# Designing an antibody Fv against a Clostridium glycosyltransferase

The target is a glycosyltransferase from Clostridium, possibly a single domain of it.

Target sequence: MNNIVFLHSSSELYGSDRSLLNLVKNLDKDKFNITVILPEDGPLVDKINRFDNVEVIINELAVLRRKNLSLSGMSQYFIMLIKSIKFINNLIKEKNIDIVYTNT

Starting Fv, numbered sequentially along each chain: VH: EVQLVQSGPEVKKPGASIKVSCRASGYTFTTYAITWVRQAPGQGLEWMGWIRTASGRTNSAQKFQGRVTMTTDTSTSTAYMEVRSLRSDDTAVYYCARSLFYYGTIGPLDYWGQGTLVTVSS VL: DIVMTQSPLSLPVTLGQPASISCRSSRGGPERKARRRLNWFQQRPGQSPRRLIHNASSRASGVPDRFSGSGSRTDFTLKISRVEAEDVGVYYCMQSLHYPATFGQGTKVEIK

Predicted complex (target, then binder):
Amino acid sequence: MNNIVFLHSSSELYGSDRSLLNLVKNLDKDKFNITVILPEDGPLVDKINRFDNVEVIINELAVLRRKNLSLSGMSQYFIMLIKSIKFINNLIKEKNIDIVYTNT
Amino acid sequence: EVQLVQSGPEVKKPGASIKVSCRASGYTFTTYAITWVRQAPGQGLEWMGWIRTASGRTNSAQKFQGRVTMTTDTSTSTAYMEVRSLRSDDTAVYYCARSLFYYGTIGPLDYWGQGTLVTVSS
Amino acid sequence: DIVMTQSPLSLPVTLGQPASISCRSSRGGPERKARRRLNWFQQRPGQSPRRLIHNASSRASGVPDRFSGSGSRTDFTLKISRVEAEDVGVYYCMQSLHYPATFGQGTKVEIK
């Protein structure tokens, strides 16, 4: 059983969101445990959470990557980047993550 | 190390309110939810609700809706839980605990505060 | 609300002997999600609860390997292979598959 994490920056149903949905649908559920980290609730969440092998974590970290231009100051972005790295490293250890996929 | 430190014990009269604090340290406060659980004397654990610390969004058990308010202060990494219109059967130890927020639910409660005894008596 | 039924509610055990605690949910769900949403906690006398098991079978950090969890869908078990004096306390299962999250009644483990 392979543990994979997707870091995704949007919870809508536009291009990259639909690509993630199709990828999740086509991964073999008997070979993969899938965790998807999304910044907020949205229509993508309902579509992917219905799969038995998928867990969705809602965490602001992905929102900051997508909205870094909408936040004031480069120092706030850098602080959030460090916090994101620490969070992801802890998650990798706790869930025994084999693959980290970023949709950029 | 992760720590959740709660405010001290309190004695209240029926009809009063209580606000319990839970100060978090050793991790990034906004990356985990805070869940509130209570335990009446000699009884089991009872889930009260959760708060997403980043957004301030909350959810509470139907039993407590209308009486419980959960808030956070991210500048001090502190969660608060207030119970209004206290009754004698609200006498309990109130715990805060940390969890990841999964869609529609909470993850494991991996770290717990020390508990806050609230006694409601006339 | 989902009822989590623990059995037994009181469990006197001889030191060094095994202990087994059952937890049954009144409602199931998809097998994999149900396992991921099943947790076990230990509360020693006078202490706050601590996490023992998450995902039905995964030990939390610092939990001795004499503790193990198993089960699926509605039926879950916590086992202690050889009970030690420090294992005295109350053990709770919790489900978070269905809203609201609910705990079992607790199982008091004590040395006889």
């Amino acid at each position: 059983m392979n543990n994979i994490v997707f870091l995704h920056s949007s919870s809508e149903l536009y291009g990259s969101d639909r690509s993630l949905l199709n990828l999740v649908k086509n991964l073999d559920k008997d070979k993969f445990n899938i965790t998807v980290i999304l910044p907020e609730d949205g229509p993508l969440v309902d579509k992917i959470n219905r799969f038995d092998n998928v867990e969705v974590i809602i965490n602001e970290l992905a929102v900051l990557r997508r909205k870094n231009l909408s936040l004031s100051g480069m120092s706030q972005y850098f602080i959030m980047l460090i916090k994101s790295i620490k969070f992801i490293n802890n998650l990798i250890k706790e869930k025994n993550i084999d693959i980290v996929y970023t949709n950029t | 190390e992760v720590q959740l430190v709660q405010s001290g014990p309190e004695v209240k009269k029926p009809g009063a309110s209580i606000k319990v604090s839970c100060r978090a340290s050793g991790y990034t406060f906004t990356t985990y939810a805070i869940t509130w659980v209570r335990q009446a004397p000699g009884q089991g654990l009872e889930w009260m609700g959760w708060i997403r610390t980043a957004s301030g969004r909350t959810n509470s058990a139907q039993k407590f809706q209308g009486r419980v308010t959960m808030t956070t202060d991210t500048s001090t990494s502190t969660a608060y839980m207030e119970v209004r219109s206290l009754r004698s059967d609200d006498t309990a130890v109130y715990y805060c605990a940390r969890s990841l927020f999964y869609y529609g639910t909470i993850g494991p409660l991996d770290y717990w505060g020390q508990g806050t005894l609230v006694t409601v008596s006339s | 609300d989902i009822v989590m039924t623990q059995s037994p509610l009181s469990l006197p055990v001889t030191l060094g002997q095994p202990a087994s605690i059952s937890c049954r949910s009144s409602r199931g769900g998809p097998e994999r999600k149900a396992r991921r949403r099943l947790n076990w906690f230990q509360q020693r006398p006078g202490q706050s609860p601590r996490r023992l098991i998450h995902n039905a079978s995964s030990r939390a950090s610092g939990v001795p390997d004499r503790f193990s969890g198993s089960g699926s869908r509605t039926d879950f078990t916590l086992k202690i292979s050889r009970v030690e004096a420090e294992d005295v306390g109350v053990y709770y299962c919790m489900q978070s598959l269905h809203y609201p999250a609910t705990f079992g009644q607790g199982t008091k483990v004590e040395i006889k």

All structures and binding effects described here come from computational prediction, not laboratory measurement.

## Trial 1: VL Lys33Arg

Introducing VL Lys33Arg leaves predicted affinity about unchanged. In CDR-L1, the lysine hydrogen-bonds to target Asn49 and the backbone of Val54, and packs against Asp52. Arginine keeps the backbone bonds and adds one to target Phe51, but loses the Asn49 side-chain bond and the packing. Either long, positive donor seems to suit these backbone carbonyls. The starting design remains the incumbent, the best so far.

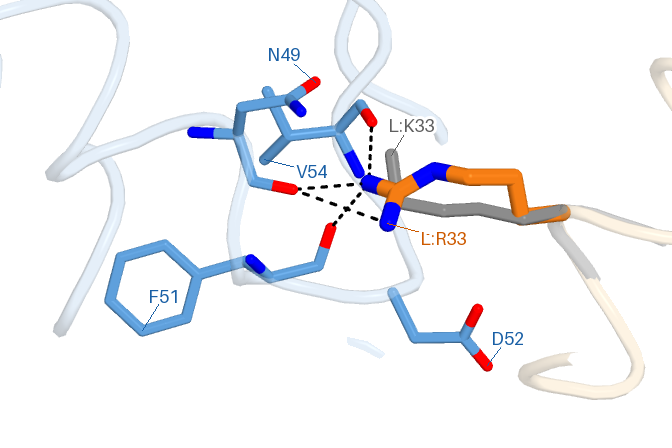
VL Lys33Arg beside target Asn49, Phe51, Asp52 and Val54, with the old side chain gray, the new one orange and target residues blue. Throughout, dashed lines are the polar contacts of just the one model drawn; the text follows the consensus of the predictions, so the two can differ.

## Trial 2: VL Pro30Asn

The VL Pro30Asn variant is predicted to bind about as well as the incumbent. Asparagine preserves this CDR-L1 position's packing against target Asp52 and adds a hydrogen bond. However, VL Arg32 and Lys33 lose their backbone bonds to that aspartate, which may cancel the gain. Proline stays.

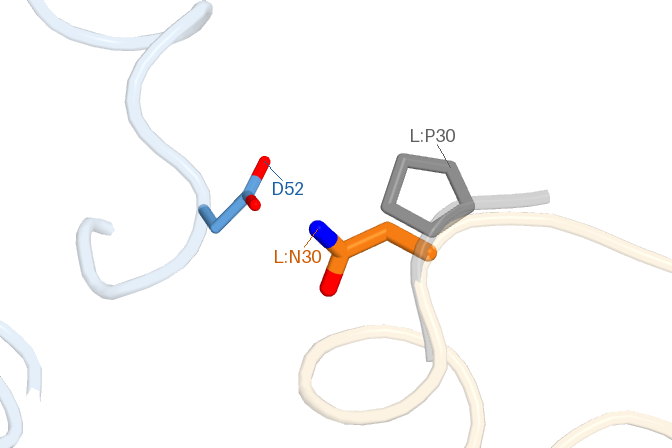
VL Pro30Asn beside target Asp52.

## Trial 3: VH Thr31Asp

The binder bearing VH Thr31Asp is expected to engage the target about as tightly as the incumbent. The CDR-H1 threonine makes a backbone hydrogen bond to target Asn59 and rests against Leu61 and Phe87. Aspartate bonds to Asn59 and still meets Phe87, while VH Thr30 and Ala54 take over the Leu61 contact. The exchange looks even and is not kept.

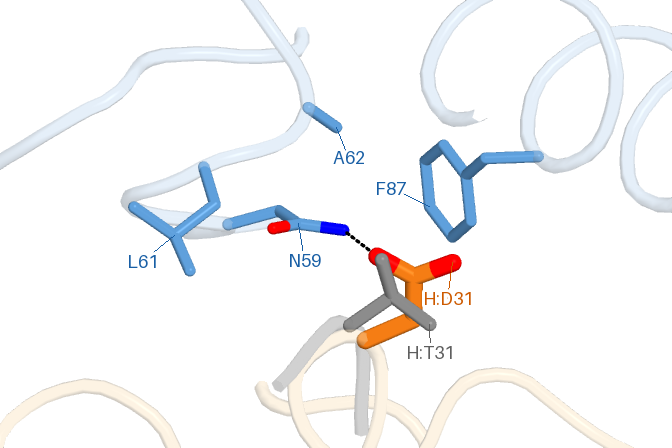
VH Thr31Asp with target Asn59, Leu61, Ala62 and Phe87.

## Trial 4: VL Arg35Asn

Introducing VL Arg35Asn makes little difference to computed affinity. Neither residue at this CDR-L1 position holds a steady contact with the target, so the charge appears to matter little. The incumbent stands.

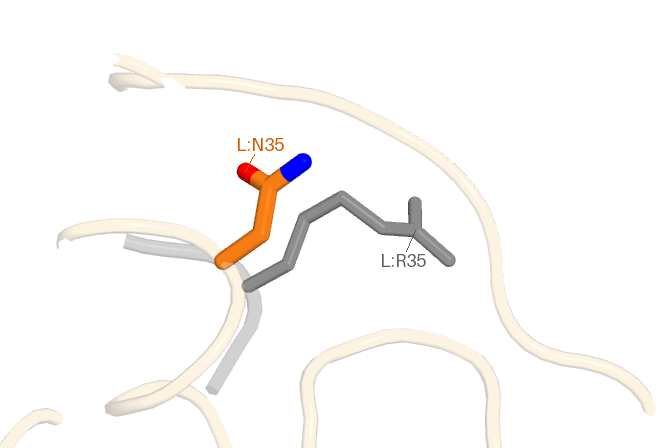
VL Arg35Asn, with no target residue near enough to draw.

## Trial 5: VH Tyr32Trp and VL Lys33His

This double variant is a much weaker predicted binder than the incumbent and is dropped. It cannot be placed reliably on the target, so its contacts are unknown. Tryptophan may crowd the spot where VH Tyr32 meets target Phe87, or histidine may be too short for the backbone bonds of VL Lys33. The trial cannot separate these possibilities.

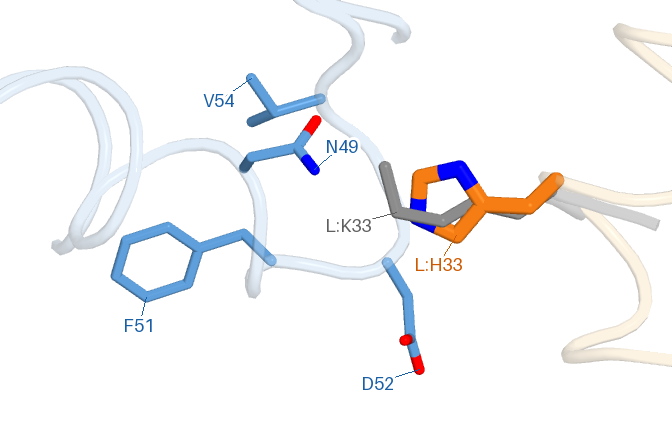
VL Lys33His with target Asn49, Phe51, Asp52 and Val54.

## Trial 6: VH Tyr102Leu

The binder bearing VH Tyr102Leu is modelled to hold the target about as tightly as the incumbent. The CDR-H3 tyrosine lies against target Glu55 and Ile57 and hydrogen-bonds to Lys95. Leucine retains only the packing, suggesting that nonpolar bulk matters more here than the hydroxyl. Tyrosine stays.

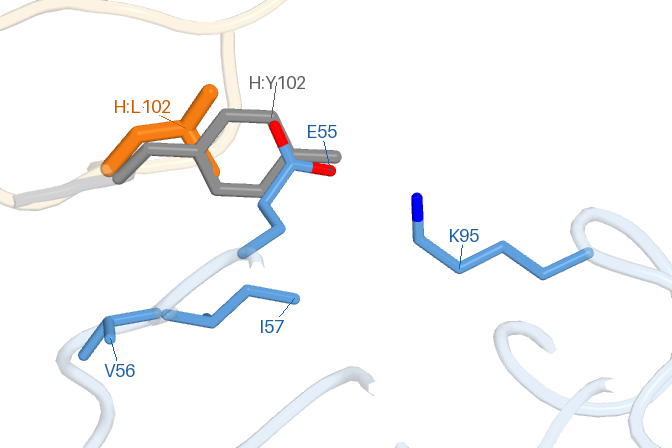
VH Tyr102Leu with target Glu55, Val56, Ile57 and Lys95.

## Trial 7: VH Phe101Val and Tyr102Arg

Introducing VH Phe101Val with Tyr102Arg decreases predicted affinity. In the incumbent, VH Phe101 packs against target Ile58 and pairs with its backbone, while VH Tyr102 covers target Ile57. The variant's binding geometry is too uncertain to interpret. Reduced nonpolar cover is a plausible cause, but neither change can be singled out, and both are discarded.

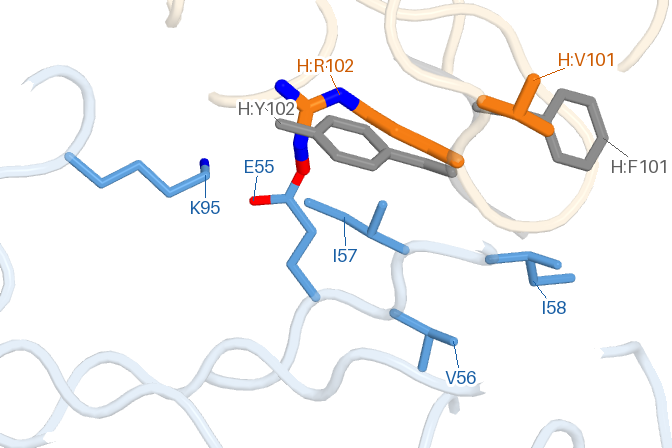
VH Phe101Val and Tyr102Arg with target Glu55, Val56, Ile57, Ile58 and Lys95.

## Trial 8: VH Thr31His and Tyr103His

Set against the incumbent, this variant is a much stronger predicted binder. VH His31 keeps threonine's contacts and extends its packing to target Asn59, Ala62 and Lys83. Nearby, VH Thr30 and Ala54 settle against target Leu61.

In CDR-H3, VH His103 trades tyrosine's hydrogen bond to target Asp46 for one to Asp41. It no longer packs on Asp41 or Val56, but still lies against Val45 and Asn49 and pairs with the Val56 backbone. A compact ring that both packs and hydrogen-bonds may suit these partly polar surfaces, though the gain cannot be divided between the changes. Both enter the new incumbent.

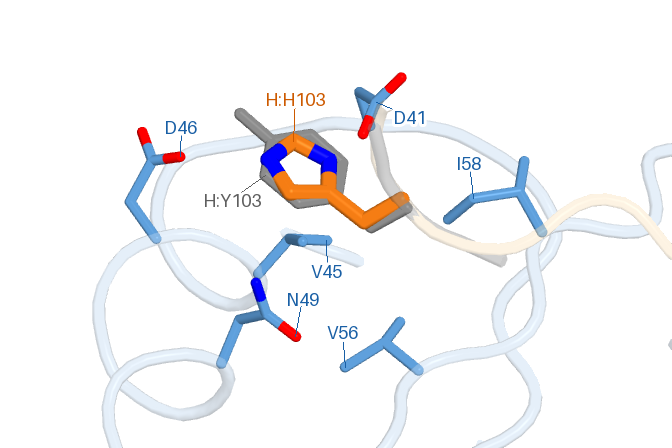
VH Tyr103His with target Asp41, Val45, Asp46, Asn49, Val56 and Ile58.

## Trial 9: VH Tyr102Arg

The binder bearing VH Tyr102Arg is predicted to engage the target far less tightly than the incumbent. Arginine forms a salt bridge with target Glu55, but gives up the Ile57 packing and puts positive charge beside Lys95. CDR-H1 also loses contact with target Leu61 and Ala62. Since leucine was tolerated earlier, lost packing and repulsion are likelier causes than the missing hydroxyl. The change is rejected.

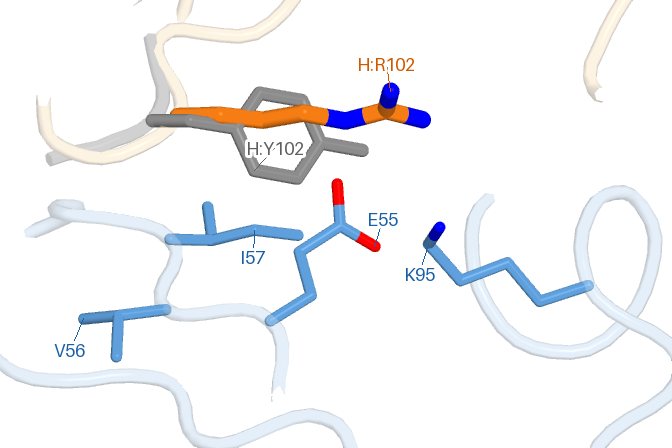
VH Tyr102Arg with target Glu55, Val56, Ile57 and Lys95.

## Trial 10: VH Phe101Pro

Introducing VH Phe101Pro increases predicted affinity. In the incumbent, the phenylalanine's only steady contact is its backbone hydrogen bond with target Ile58. Proline preserves this and packs against Ile57, perhaps also stiffening CDR-H3 in a suitable shape.

VH Arg52 and Arg57 in CDR-H2 gain salt bridges to target Asp41, and VH His103 gains packing on Val56. These additions apparently outweigh some loosening at CDR-H1, including loss of the VH His31 backbone bond to target Asn59. This variant becomes the incumbent.

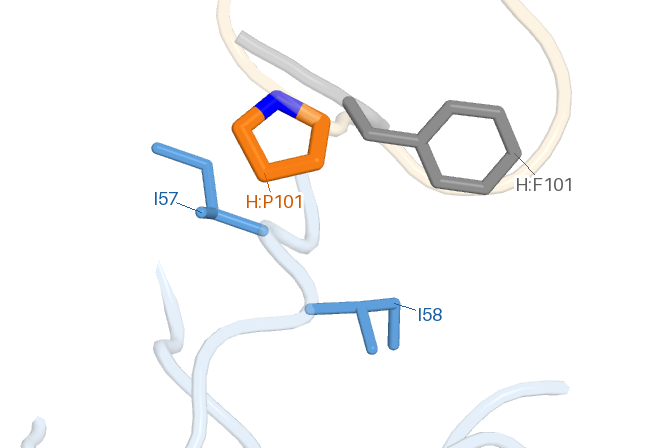
VH Phe101Pro beside target Ile57 and Ile58.

## Trial 11: VL Glu31Pro

The VL Glu31Pro variant is computed to be roughly equivalent to the incumbent. Both residues only graze target Asp52. Neighbouring VL Arg32 gains a backbone bond to target Asp52 and loses its bond to Asn33, seemingly an even trade. Glutamate stays.

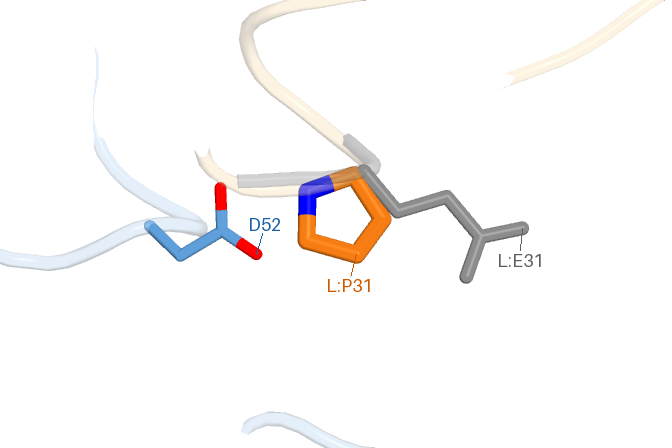
VL Glu31Pro beside target Asp52.

## Trial 12: VH His31Asp and Asp110Glu

The binder bearing both changes is expected to hold the target far less tightly than the incumbent. VH Asp31 hydrogen-bonds to target Asn59 and touches Phe87, but lacks histidine's packing against Asn59, Leu61 and Lys83. VH position 110, in CDR-H3, has no steady contact either way.

Aspartate only matched threonine in trial 3, so losing the ring is the likelier cause, although an indirect effect of VH Glu110 remains possible. Neither change is kept.

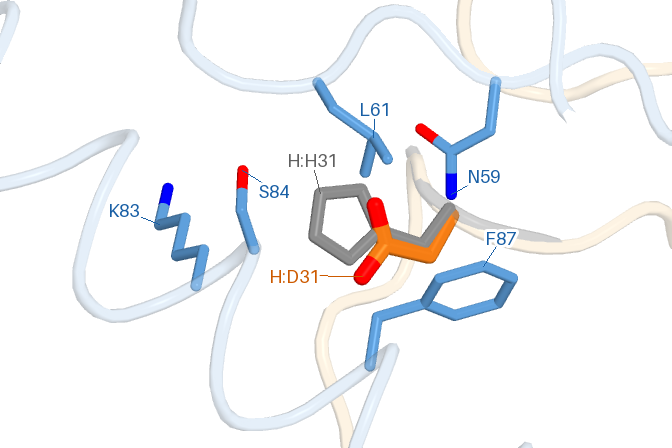
VH His31Asp with target Asn59, Leu61, Lys83, Ser84 and Phe87.

## Trial 13: VH His31Trp and Tyr102Asp

Introducing VH His31Trp with Tyr102Asp sharply decreases predicted affinity. No dependable model of the complex emerges. Tryptophan may be too large for histidine's place by target Phe87, while aspartate would offer little cover for target Ile57 and could repel Glu55. Either or both could be responsible. The incumbent stands.

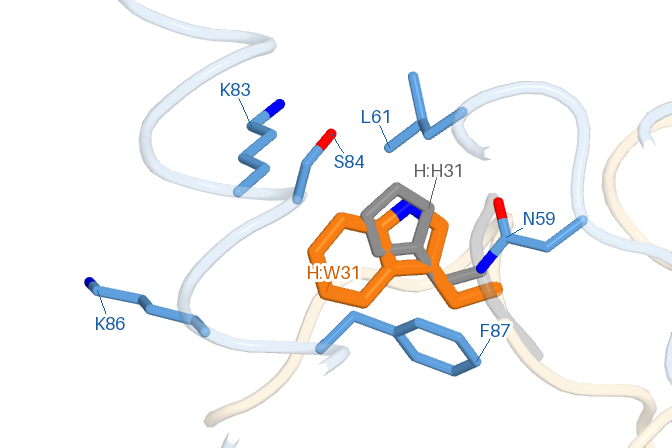
VH His31Trp with target Asn59, Leu61, Lys83, Ser84, Lys86 and Phe87.

## Trial 14: VH Arg52Met and VL Arg32Tyr

This variant is a much weaker predicted binder than the incumbent. VH Met52 loses arginine's salt bridge to target Asp41 and its packing on Ile58, with nothing in return. VL Tyr32 gives up hydrogen bonds to target Lys29, Phe32 and Asn33, though it finds new ones to the Ile34 and Asn53 backbones. VL Arg36 also ends up near the like-charged target Lys95.

The uncompensated loss in VH is suggestive, but neither change is tested alone. Both arginines stay.

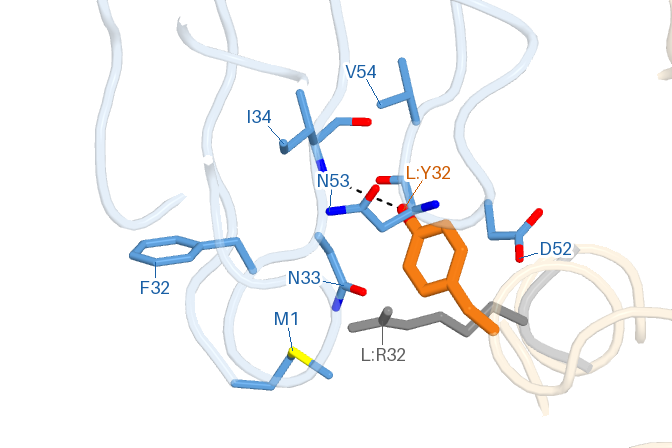
VL Arg32Tyr with target Met1, Phe32, Asn33, Ile34, Asp52, Asn53 and Val54.

## Trial 15: VH Tyr32Met

The binder bearing VH Tyr32Met is modelled to engage the target far less tightly than the incumbent. Tyrosine packs against target Phe87, which methionine hardly reaches. VH His103 also loses its packing on target Asn49, and hydrogen bonds gained in CDR-L1 do not compensate. A flexible chain seems a poor substitute for this ring, so tyrosine stays.

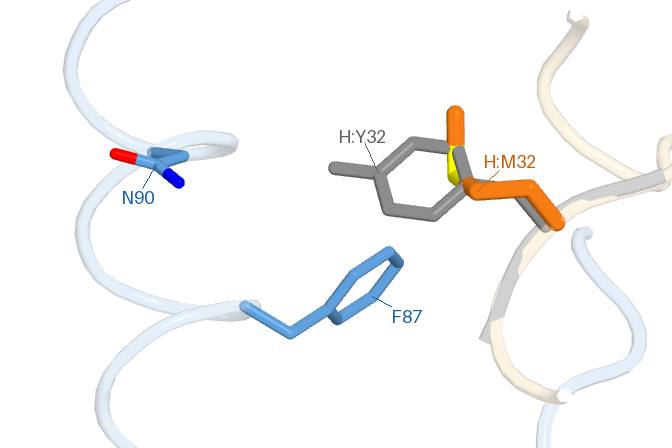
VH Tyr32Met with target Phe87 and Asn90.

## Trial 16: VL Arg36His

Introducing VL Arg36His increases predicted affinity. The CDR-L1 arginine forms a salt bridge with target Glu55 and bonds to the Asp52 backbone, whereas histidine only brushes Asn33 and Glu55. These direct contacts do not explain the gain. The smaller residue may let the loop settle better, since VL Arg32 gains a backbone bond to target Asp52 and VL Lys33 a bond to the Val54 backbone. The change is kept.

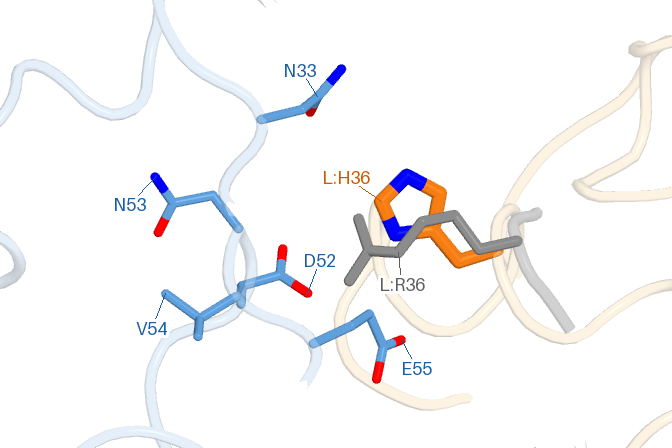
VL Arg36His with target Asn33, Asp52, Asn53, Val54 and Glu55.

## The final design

The best design overall carries VH Thr31His, Phe101Pro and Tyr103His with VL Arg36His. Its interface is confidently modelled, and it is predicted to bind much more strongly than the starting Fv.

Final sequence: VH: EVQLVQSGPEVKKPGASIKVSCRASGYTFTHYAITWVRQAPGQGLEWMGWIRTASGRTNSAQKFQGRVTMTTDTSTSTAYMEVRSLRSDDTAVYYCARSLPYHGTIGPLDYWGQGTLVTVSS VL: DIVMTQSPLSLPVTLGQPASISCRSSRGGPERKARHRLNWFQQRPGQSPRRLIHNASSRASGVPDRFSGSGSRTDFTLKISRVEAEDVGVYYCMQSLHYPATFGQGTKVEIK

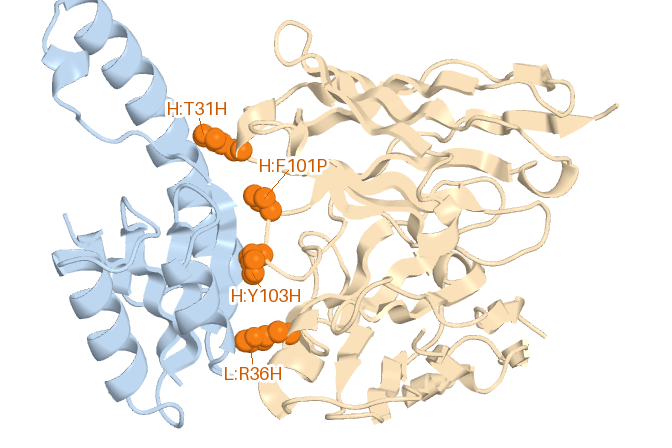
The final complex, with the target pale blue, the binder pale orange and side chains that differ from the start as orange spheres.

## What this target wants from a binder

The predictions favor a CDR-H3 that pairs with the target strand at Val56 and Ile58. Proline suits VH 101, and tyrosine or leucine at VH 102 covers target Ile57. Histidine at VH 103 reaches target Asp41, although its benefit is seen only together with VH His31.

Around target Phe87, they favor rings of moderate size, histidine at VH 31 and tyrosine at VH 32, with VH Leu100 packing alongside.

Positive side chains meet the target's acids: VH Arg52 and Arg57 at Asp41, VL Lys33 and Arg37 at Glu55, and framework VL Arg51 at Glu94. VL Arg32 and Lys33 also donate hydrogen bonds to the target backbone, a role arginine can fill at VL 33. The changes tried at VL 30, 31 and 35 make little predicted difference.

The predictions disfavor arginine at VH 102 and methionine at VH 32. More tentatively, because these come only in pairs, they disfavor tryptophan at VH 31 or 32, aspartate at VH 102 or in place of VH His31, histidine at VL 33, and replacing VH Arg52 or VL Arg32. They do not reward every salt bridge: histidine outperforms arginine at VL 36 despite giving one up.